Nanobody substitutions against a DUF6431 domain-containing protein

An arginine on a loop of the target, the DUF6431 domain-containing protein from Oxobacter pfennigii, stood out at the binding site, where acidic side chains from separate nanobody loops converged on it.

Target sequence: MQNIFLCNSKPKAFREANGELFPEAPLRCMFEDCQMPVRMKKHGFYKRYIITYKYSGYICIRRYICPCCGRTVSFLPSFLVPYFQYAFPYILAFLNGYFKRRQSLRKYVEWFKRKKDGFNRRHFRYYINRIFLNRSLIQYYLNLTDQDMIANEDAMASRLFAKSLLEKIHAVSPQYLSWNFFNVTGKSILAPVQMIS

Starting nanobody: QVQLVESGGGLVQAGGSLRLSCAASRSSISTYVIGWYRQAPGKQRELVADITTLGRTNYADSVKGRFTIARDNAKNTAYLQMNSLKPEDTAVYYCNADNVKRYGSVLWGQGTQVTVSS

Predicted structure:
């Protein structure tokens, strides 16, 4: 399984810390049908390619193994999204930029690419659609964290829902949002449909 | 957020019994591993017993056969039945709730004193 830990370090600094920024081993197995009160053991790393505004390359992700059930957990820093190469702050910056500018998506993406090659129109549509598909889970998170829910008229269209969400969270760091959303819901804000069970 | 309140501590003669309760509020304990820890003066806090989300129990060797942990998810409460108490069982007893699916999601109660006189 994958778990998210709060990490305020930038991706390059995280890589340069050589594993020092990972949380300590869990003191109990994290699997529901085990949960033995045993310290999980370090189980190496795997490499993950990431794309951020200032850094693209491989980082190492720490794994732990339960000595009782033999299953592994990976700890992802909160600037990552499970199954996505693009860092979460970079994704949010891309989306926010569109809603702040009075331009067509085509012109915005062309402008964005001149500054930093990385995102295209398919990425924009994909992220907006992921947010919209998760709208019920996002509304649940907003309610549980004592924030105003997104109004029904805005929740009817994918771009309007995403715009309203981004306005509500603009003062919250992307790393904190990713971590807290996972803590409250058990899923990432961009979770694939097949991960929502 | 789950809030935990312990009760049932007190003074008891050696060989006696006490029942500790850990009542949760604000949300269900069904997704939490519930544990009882104790800390005697000058010692480190130690696990006494726990009960998993599926009802499996685990006990420290020093209390096996004397202590029983149980949970009642419908009443949002966990219990520690302590029988055949010894003076060495004297400690502050803490309830602990661990949502094991989320790293670092551990909650503690304020503690309840248990004193066993000889």
């Amino acid at each position: 399984m994958q778990n998210i830990f709060l990490c305020n370090s930038k991706p390059k600094a995280f890589r340069e810390a050589n594993g020092e920024l990972f949380p300590e081993a869990p003191l109990r197995c994290m699997f529901e049908d085990c949960q033995m009160p045993v310290r999980m053991k370090k189980h190496g790393f795997y490499k993950r390619y990431i794309i951020t505004y200032k850094y693209s390359g491989y980082i190492c992700i720490r794994r732990y193994i339960c000595p009782c059930c033999g299953r592994t957990v990976s700890f992802l820093p909160s600037f990552l999204v499970p199954y996505f190469q693009y860092a979460f702050p970079y994704i949010l910056a891309f989306l926010n930029g569109y809603f702040k500018r009075r331009q067509s998506l085509r012109k915005y993406v062309e402008w964005f690419k001149r500054k930093k090659d990385g995102f295209n129109r398919r990425h924009f549509r994909y992220y907006i659609n992921r947010i919209f598909l998760n709208r019920s889970l996002i509304q649940y998170y907003l309610n549980l964290t004592d924030q105003d829910m997104i109004a029904n008229e805005d929740a009817m269209a994918s771009r309007l829902f995403a715009k309203s969400l981004l306005e509500k969270i603009h003062a919250v760091s992307p790393q904190y949002l990713s971590w807290n959303f996972f803590n409250v819901t058990g899923k990432s804000i961009l979770a694939p449909v097949q991960m929502i069970s | 957020q789950v809030q935990l309140v312990e009760s049932g501590g007190g003074l008891v003669q050696a060989g006696g019994s006490l029942r500790l309760s850990c009542a949760a509020s604000r949300s269900s304990i069904s997704t939490y591993v519930i544990g009882w820890y104790r800390q005697a003066p000058g010692k480190q806090r130690e696990l006494v017993a726990d009960i998993t989300t599926l009802g499996r129990t685990n006990y420290a060797d020093s209390v096996k056969g004397r202590f029983t942990i149980a949970r009642d998810n419908a009443k949002n409460t966990a219990y520690l039945q302590m029988n055949s108490l010894k003076p060495e069982d004297t400690a502050v007893y803490y309830c602990n709730a661990d949502n094991v699916k989320r790293y670092g999601s551990v909650l503690w109660g304020q503690g309840t004193q248990v004193t066993v006189s000889s």

That arginine, Arg28, formed salt bridges with binder Asp50 and Asp98. The binder's CDR2 loop lay against target Gln35, and its CDR3 reached target Pro23, Phe75 and Asn183. Residues are numbered sequentially along each chain, not by an antibody scheme. All structures and all shifts in binding were computed, and none was checked by experiment. Each variant was built on the baseline, the best design up to that point, and ranked against it.

(1) The first variant combined T52L in CDR2 with Y103L in CDR3. Thr52 had rested against target Gln35, while Tyr103 had contacted target Pro23, Pro26 and Phe75 and hydrogen-bonded to Asn3 and the Glu24 backbone. The variant ranked far lower and could not be placed reliably on the target. Leucine lacks tyrosine's ring and hydroxyl, a plausible cost, although T52L may have contributed.

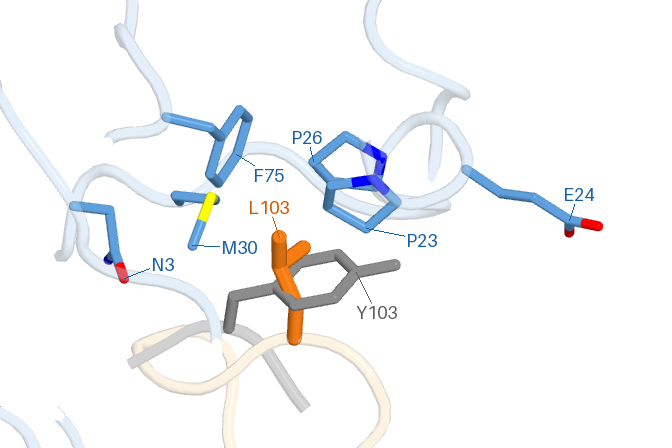
Y103L near target Pro23, Glu24, Pro26 and Phe75, with the old side chain gray, the new one orange and target residues blue. In every panel, a dashed line is a polar contact in that particular model; only those that persist from model to model count as bonds in the text.

(2) N99G and K101R both altered CDR3. Asn99 had made no persistent contact, whereas Lys101 had a salt bridge to target Glu32 and a backbone hydrogen bond to target Asn3. This pair ranked higher and became the baseline. Arg101 kept the Asn3 bond but not the salt bridge, Gly99 made no lasting contact, and binder Val100 left target Arg28. The contacts did not explain the gain, though glycine may have eased the loop's conformation.

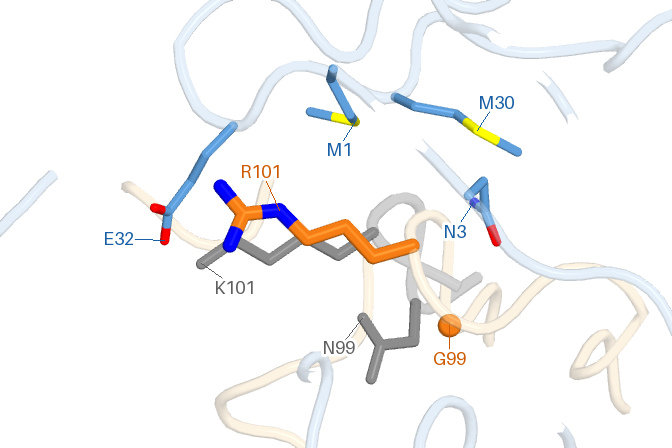
K101R and N99G, shown with target Asn3, Met30 and Glu32.

(3) D50E lengthened the CDR2 partner of target Arg28, and Y103R replaced the ring lying against target Pro23, Pro26, Met30 and Phe75. The result ranked lower. Glu50 preserved the salt bridge, but Arg103 moved to target Asn183, and packing shifted around target Gln35 and Pro37. A charged side chain probably suited the nonpolar patch poorly.

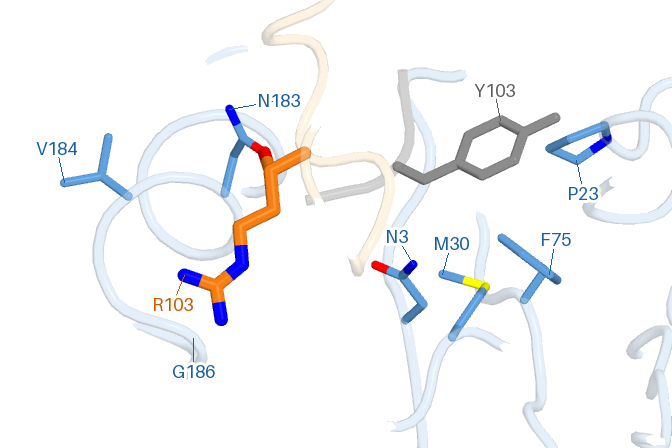
Y103R with target Pro23, Met30, Phe75 and Asn183.

(4) T52E changed the threonine beside target Gln35, and R101G changed the residue whose backbone bonded to target Asn3. Together they ranked far lower, with no dependable binding geometry. Either a new charge against Gln35 or an overly flexible CDR3 could have been responsible.

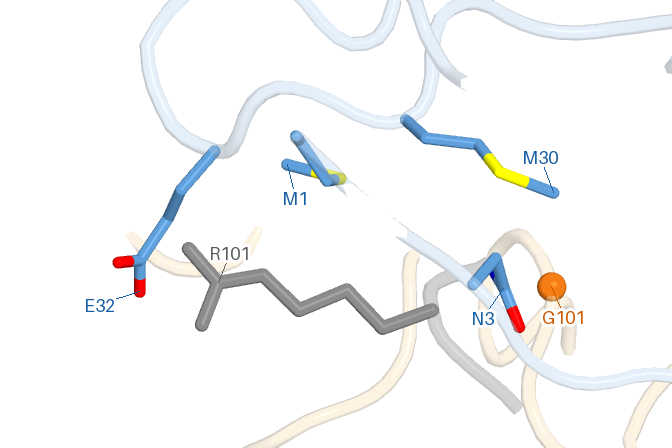
R101G laid onto the earlier design's pose, near target Asn3, Met30 and Glu32.

(5) In CDR2, L54S replaced a leucine touching target Glu32 and Asp33; in CDR3, D98L replaced an aspartate paired with target Arg28. The variant ranked far below the baseline, and its position on the target was uncertain. Leucine cannot form a salt bridge, which offered a likely cause, but the effect of Ser54 was not separable.

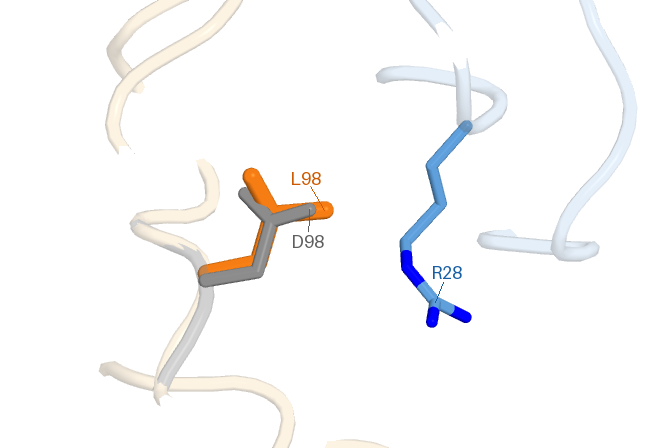
D98L laid onto the earlier design's pose, beside target Arg28.

(6) T31N altered a CDR1 residue with no stable contact, and S105F altered a CDR3 serine that only grazed target Asn183. This variant ranked far higher, and both substitutions were carried forward. Phe105 packed against target Trp179, and binder Arg101 gained a hydrogen bond to the backbone of target Phe182. Because Asn31 remained unengaged, aromatic packing on the target helix seemed the likelier source of the gain, although it was not tested alone.

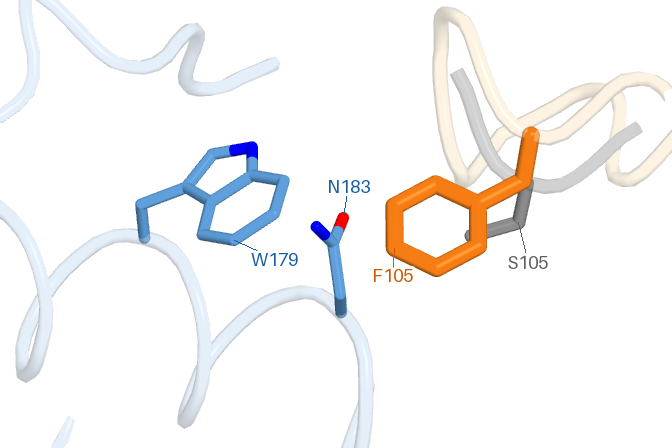
S105F with target Trp179 and Asn183.

(7) R56H in CDR2 was paired with F105G. Arg56 had hydrogen-bonded to the backbone of target Cys34, and Phe105 had lain on target Trp179. The ranking fell sharply, and no credible complex emerged. Histidine has less reach than arginine and glycine has no side chain, so both contacts may have been forfeited.

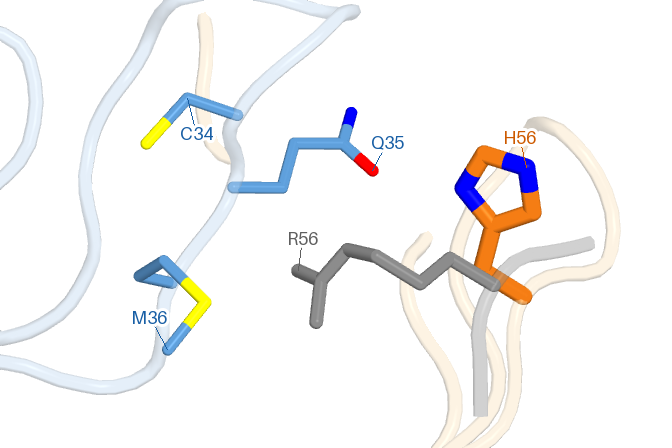
R56H beside target Cys34, Gln35 and Met36.

(8) V33D replaced the CDR1 valine set against target Arg28 and Gln35, while N58T replaced a CDR2 asparagine that brushed target Pro37. The pair ranked far lower and gave no trustworthy placement. Despite the nearby arginine, another carboxylate may have been costly to bury where binder Asp50 and Asp98 already supplied negative charge.

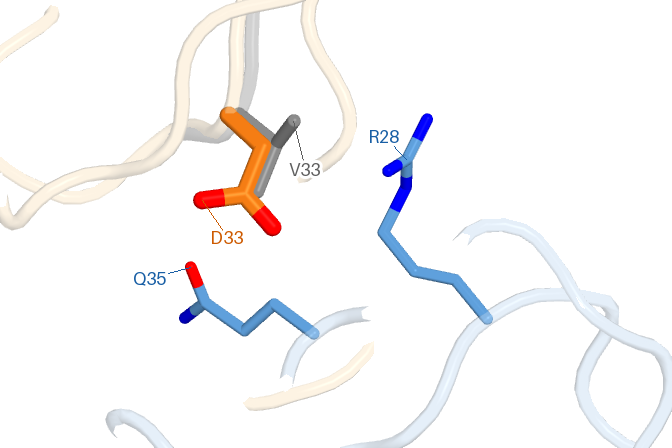
V33D laid onto the earlier design's pose, with target Arg28 and Gln35.

(9) V33N put a neutral amide at the same position by target Arg28 and Gln35. It came with T53N, at a CDR2 threonine that had held Gln35 through packing and through backbone and side-chain hydrogen bonds. This variant also ranked far lower, leaving the binding mode unresolved. Together with variant 8, it suggested that position 33 preferred a nonpolar side chain, though each carried a second substitution.

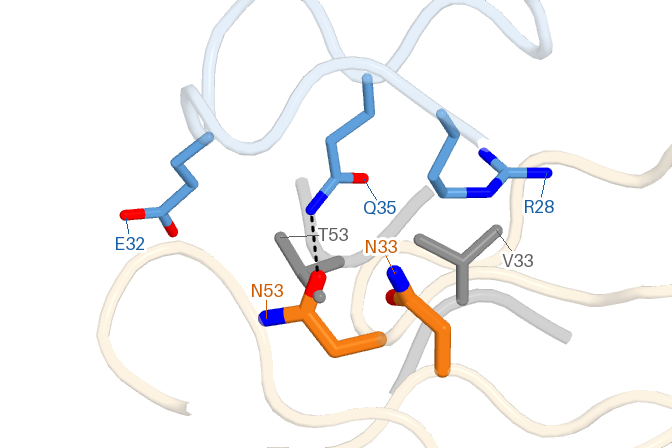
T53N and V33N near target Arg28, Glu32 and Gln35.

(10) R56V and R101S exchanged the arginines that bonded to the target backbone at Cys34 and Phe182, respectively. A far lower ranking followed. Val56 made no sustained contact, and Ser101 retained only its backbone bond to target Asn3. Binder Leu54 gained target Asp33, while Tyr103 lost target Met30. The shorter side chains presumably could not reach the carbonyls available to arginine.

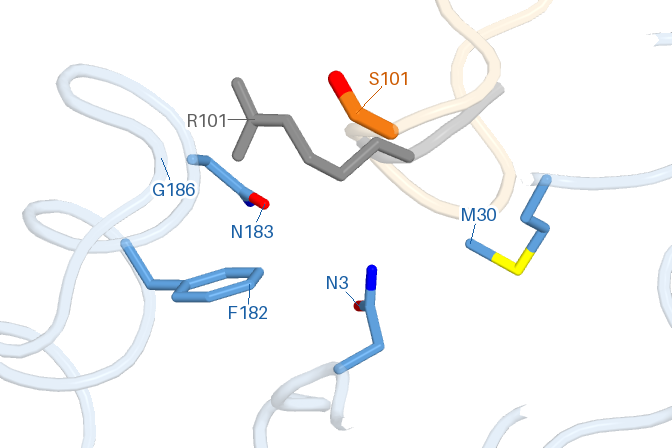
R101S with target Asn3, Met30, Phe182 and Asn183.

(11) R102K and Y103L changed neighboring CDR3 residues. Arg102 had packed against target Asn183 and bonded to its backbone, and Tyr103 had covered the patch around target Phe75. The variant ranked far beneath the baseline. Lys102 kept the packing without the bond. Leu103 touched target Phe5, Pro23, Met30 and Phe75 but not Pro26 or Glu24, and binder Arg101 lost its bond to target Phe182. Nonpolar contact apparently did not compensate for the missing hydrogen bonds.

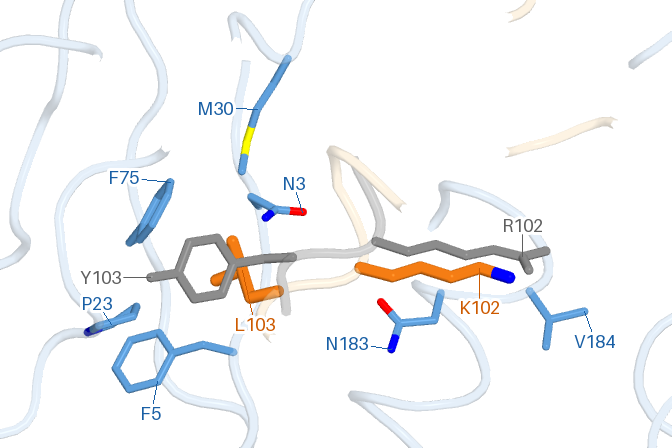
Y103L and R102K among target Phe5, Pro23, Met30, Phe75 and Asn183.

(12) R101I and R102H replaced the arginines bonded to the backbone of target Phe182 and Asn183. This combination ranked lower. His102 reproduced the Asn183 contacts, while Ile101 kept the bond to target Asn3 and met target Met30 instead of Phe182. Loss of the Phe182 bond, or of positive charge, may have outweighed the added packing.

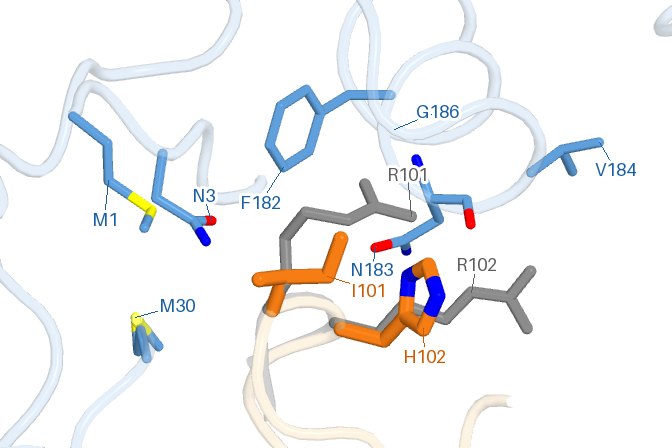
R101I and R102H with target Asn3, Met30, Phe182 and Asn183.

(13) T53I changed the threonine hydrogen-bonded to target Gln35, and Y103K changed the tyrosine spanning target Pro23, Pro26, Met30 and Phe75. The design ranked much lower, and no reliable arrangement was found. Isoleucine lacks threonine's hydroxyl and lysine brings charge to a nonpolar surface, so either could have disrupted the interface.

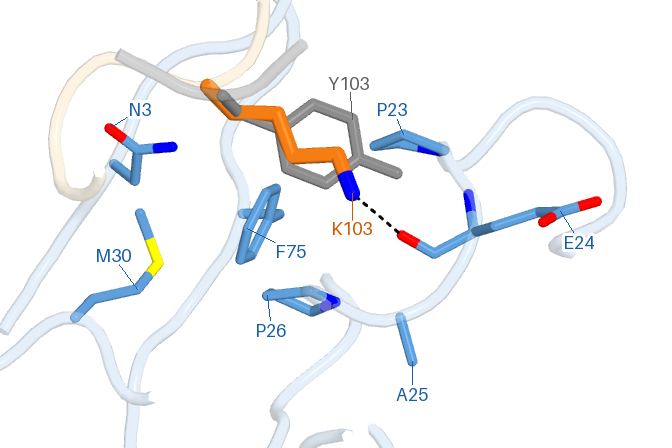
Y103K near target Pro23, Glu24, Pro26, Met30 and Phe75.

(14) R56I and Y103A affected the side chains that bonded to the backbone of target Cys34 and Glu24. They ranked far lower. Ile56 only skimmed target Asp33, Ala103 had no consistent contact, and binder Arg101 lost its bonds to target Asn3 and Phe182. This wider loss suggested that the tyrosine helped hold CDR3 in place.

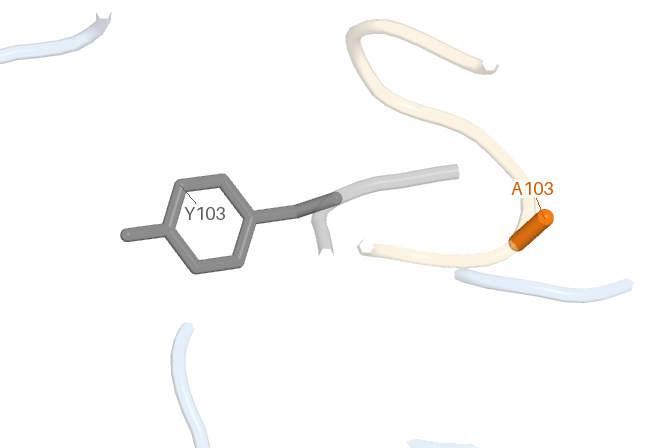
Y103A, with the old binder laid onto the new pose and no target residue near enough to draw.

(15) V100Y enlarged a CDR3 valine touching target Met30 and Gln35, while Y103I replaced the tyrosine on the target's nonpolar patch. The variant ranked below the baseline. Tyr100 added target Arg28 to the valine's contacts, but Ile103 kept only target Met30 and Phe75, and the bond from binder Arg101 to target Phe182 disappeared. The new ring probably could not offset what was lost at position 103.

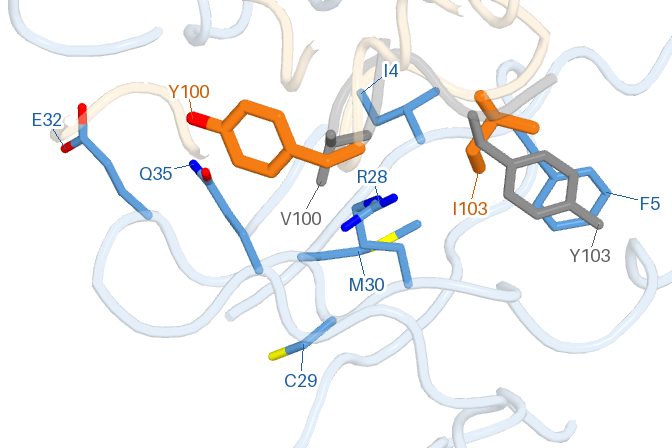
Y103I and V100Y with target Arg28, Met30, Glu32 and Gln35.

(16) T52H and T53Y placed rings at both CDR2 threonines adjoining target Gln35. The ranking dropped steeply, and the nanobody had no well-defined position. The larger side chains may have crowded the glutamine and disturbed its hydrogen bonds.

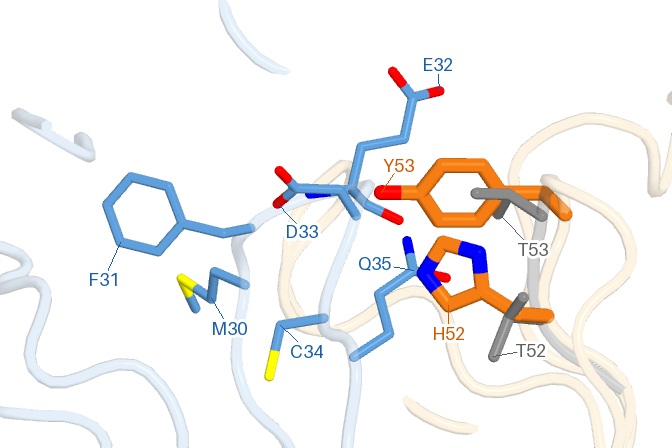
T53Y and T52H laid onto the earlier design's pose, along target Met30 to Gln35.

(17) N58I replaced the asparagine in marginal contact with target Pro37, and D98H replaced an aspartate salt-bridged to target Arg28. This variant ranked far lower. Ile58 packed against target Met36 and Pro37, but His98 touched Arg28 without a salt bridge. Binder Val100 gained target Glu32, while binder Leu54, Arg101 and Tyr103 each lost some contact. As in variant 5, removal of the negative charge at position 98 was the probable cause.

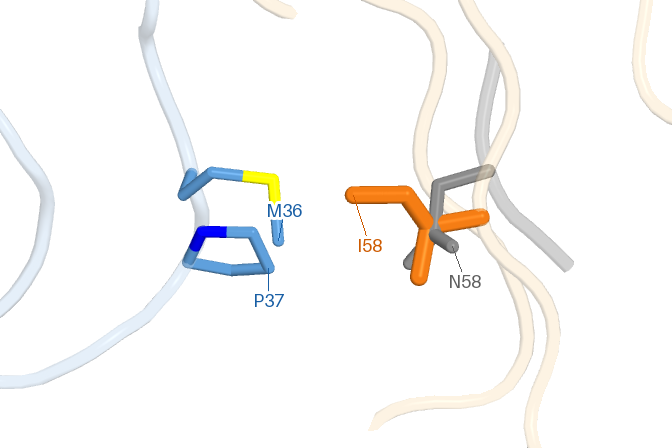
N58I beside target Met36 and Pro37.

The best design overall was variant 6, which carried T31N, N99G, K101R and S105F. It ranked far higher than the starting nanobody, and its interface was predicted with moderate confidence.

Final nanobody: QVQLVESGGGLVQAGGSLRLSCAASRSSISNYVIGWYRQAPGKQRELVADITTLGRTNYADSVKGRFTIARDNAKNTAYLQMNSLKPEDTAVYYCNADGVRRYGFVLWGQGTQVTVSS

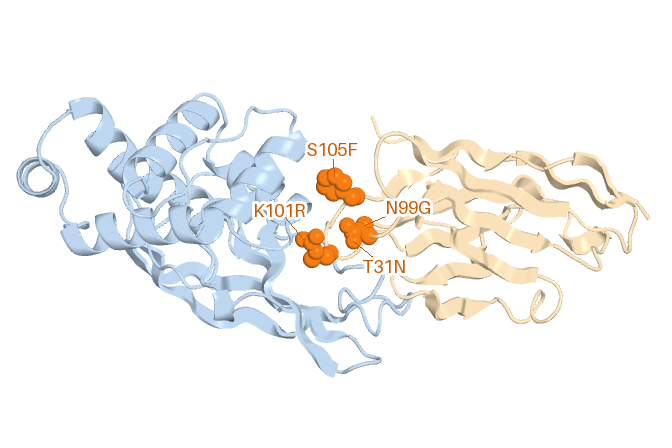
The whole final complex, with the target pale blue, the binder pale orange and side chains that differ from the start as orange spheres.

Because substitutions came in pairs, the preferences of single positions remained inferences. Around target Arg28 and Gln35, the predictions favored a binder with aspartates at 50 and 98, a small nonpolar residue at 33, and compact threonines at 52 and 53, the latter supplying hydrogen bonds. They also favored aromatic residues in CDR3: Tyr103 to cover target Pro23, Pro26, Met30 and Phe75 while bonding to the Glu24 backbone, and Phe105 to meet target Trp179. Arginines at binder positions 56, 101 and 102 provided long hydrogen-bond donors to the target backbone.

The predictions disfavored variants that removed the acid at 98, made 33 polar, enlarged 52 or 53, shortened those arginines, or gave up either aromatic ring. Extra packing at 58, 100 or 101 did not rescue variants that had lost a salt bridge or hydrogen bond. The favored binder kept that polar network around target Arg28 and Gln35 and added aromatic contact at a position that had scarcely been in use.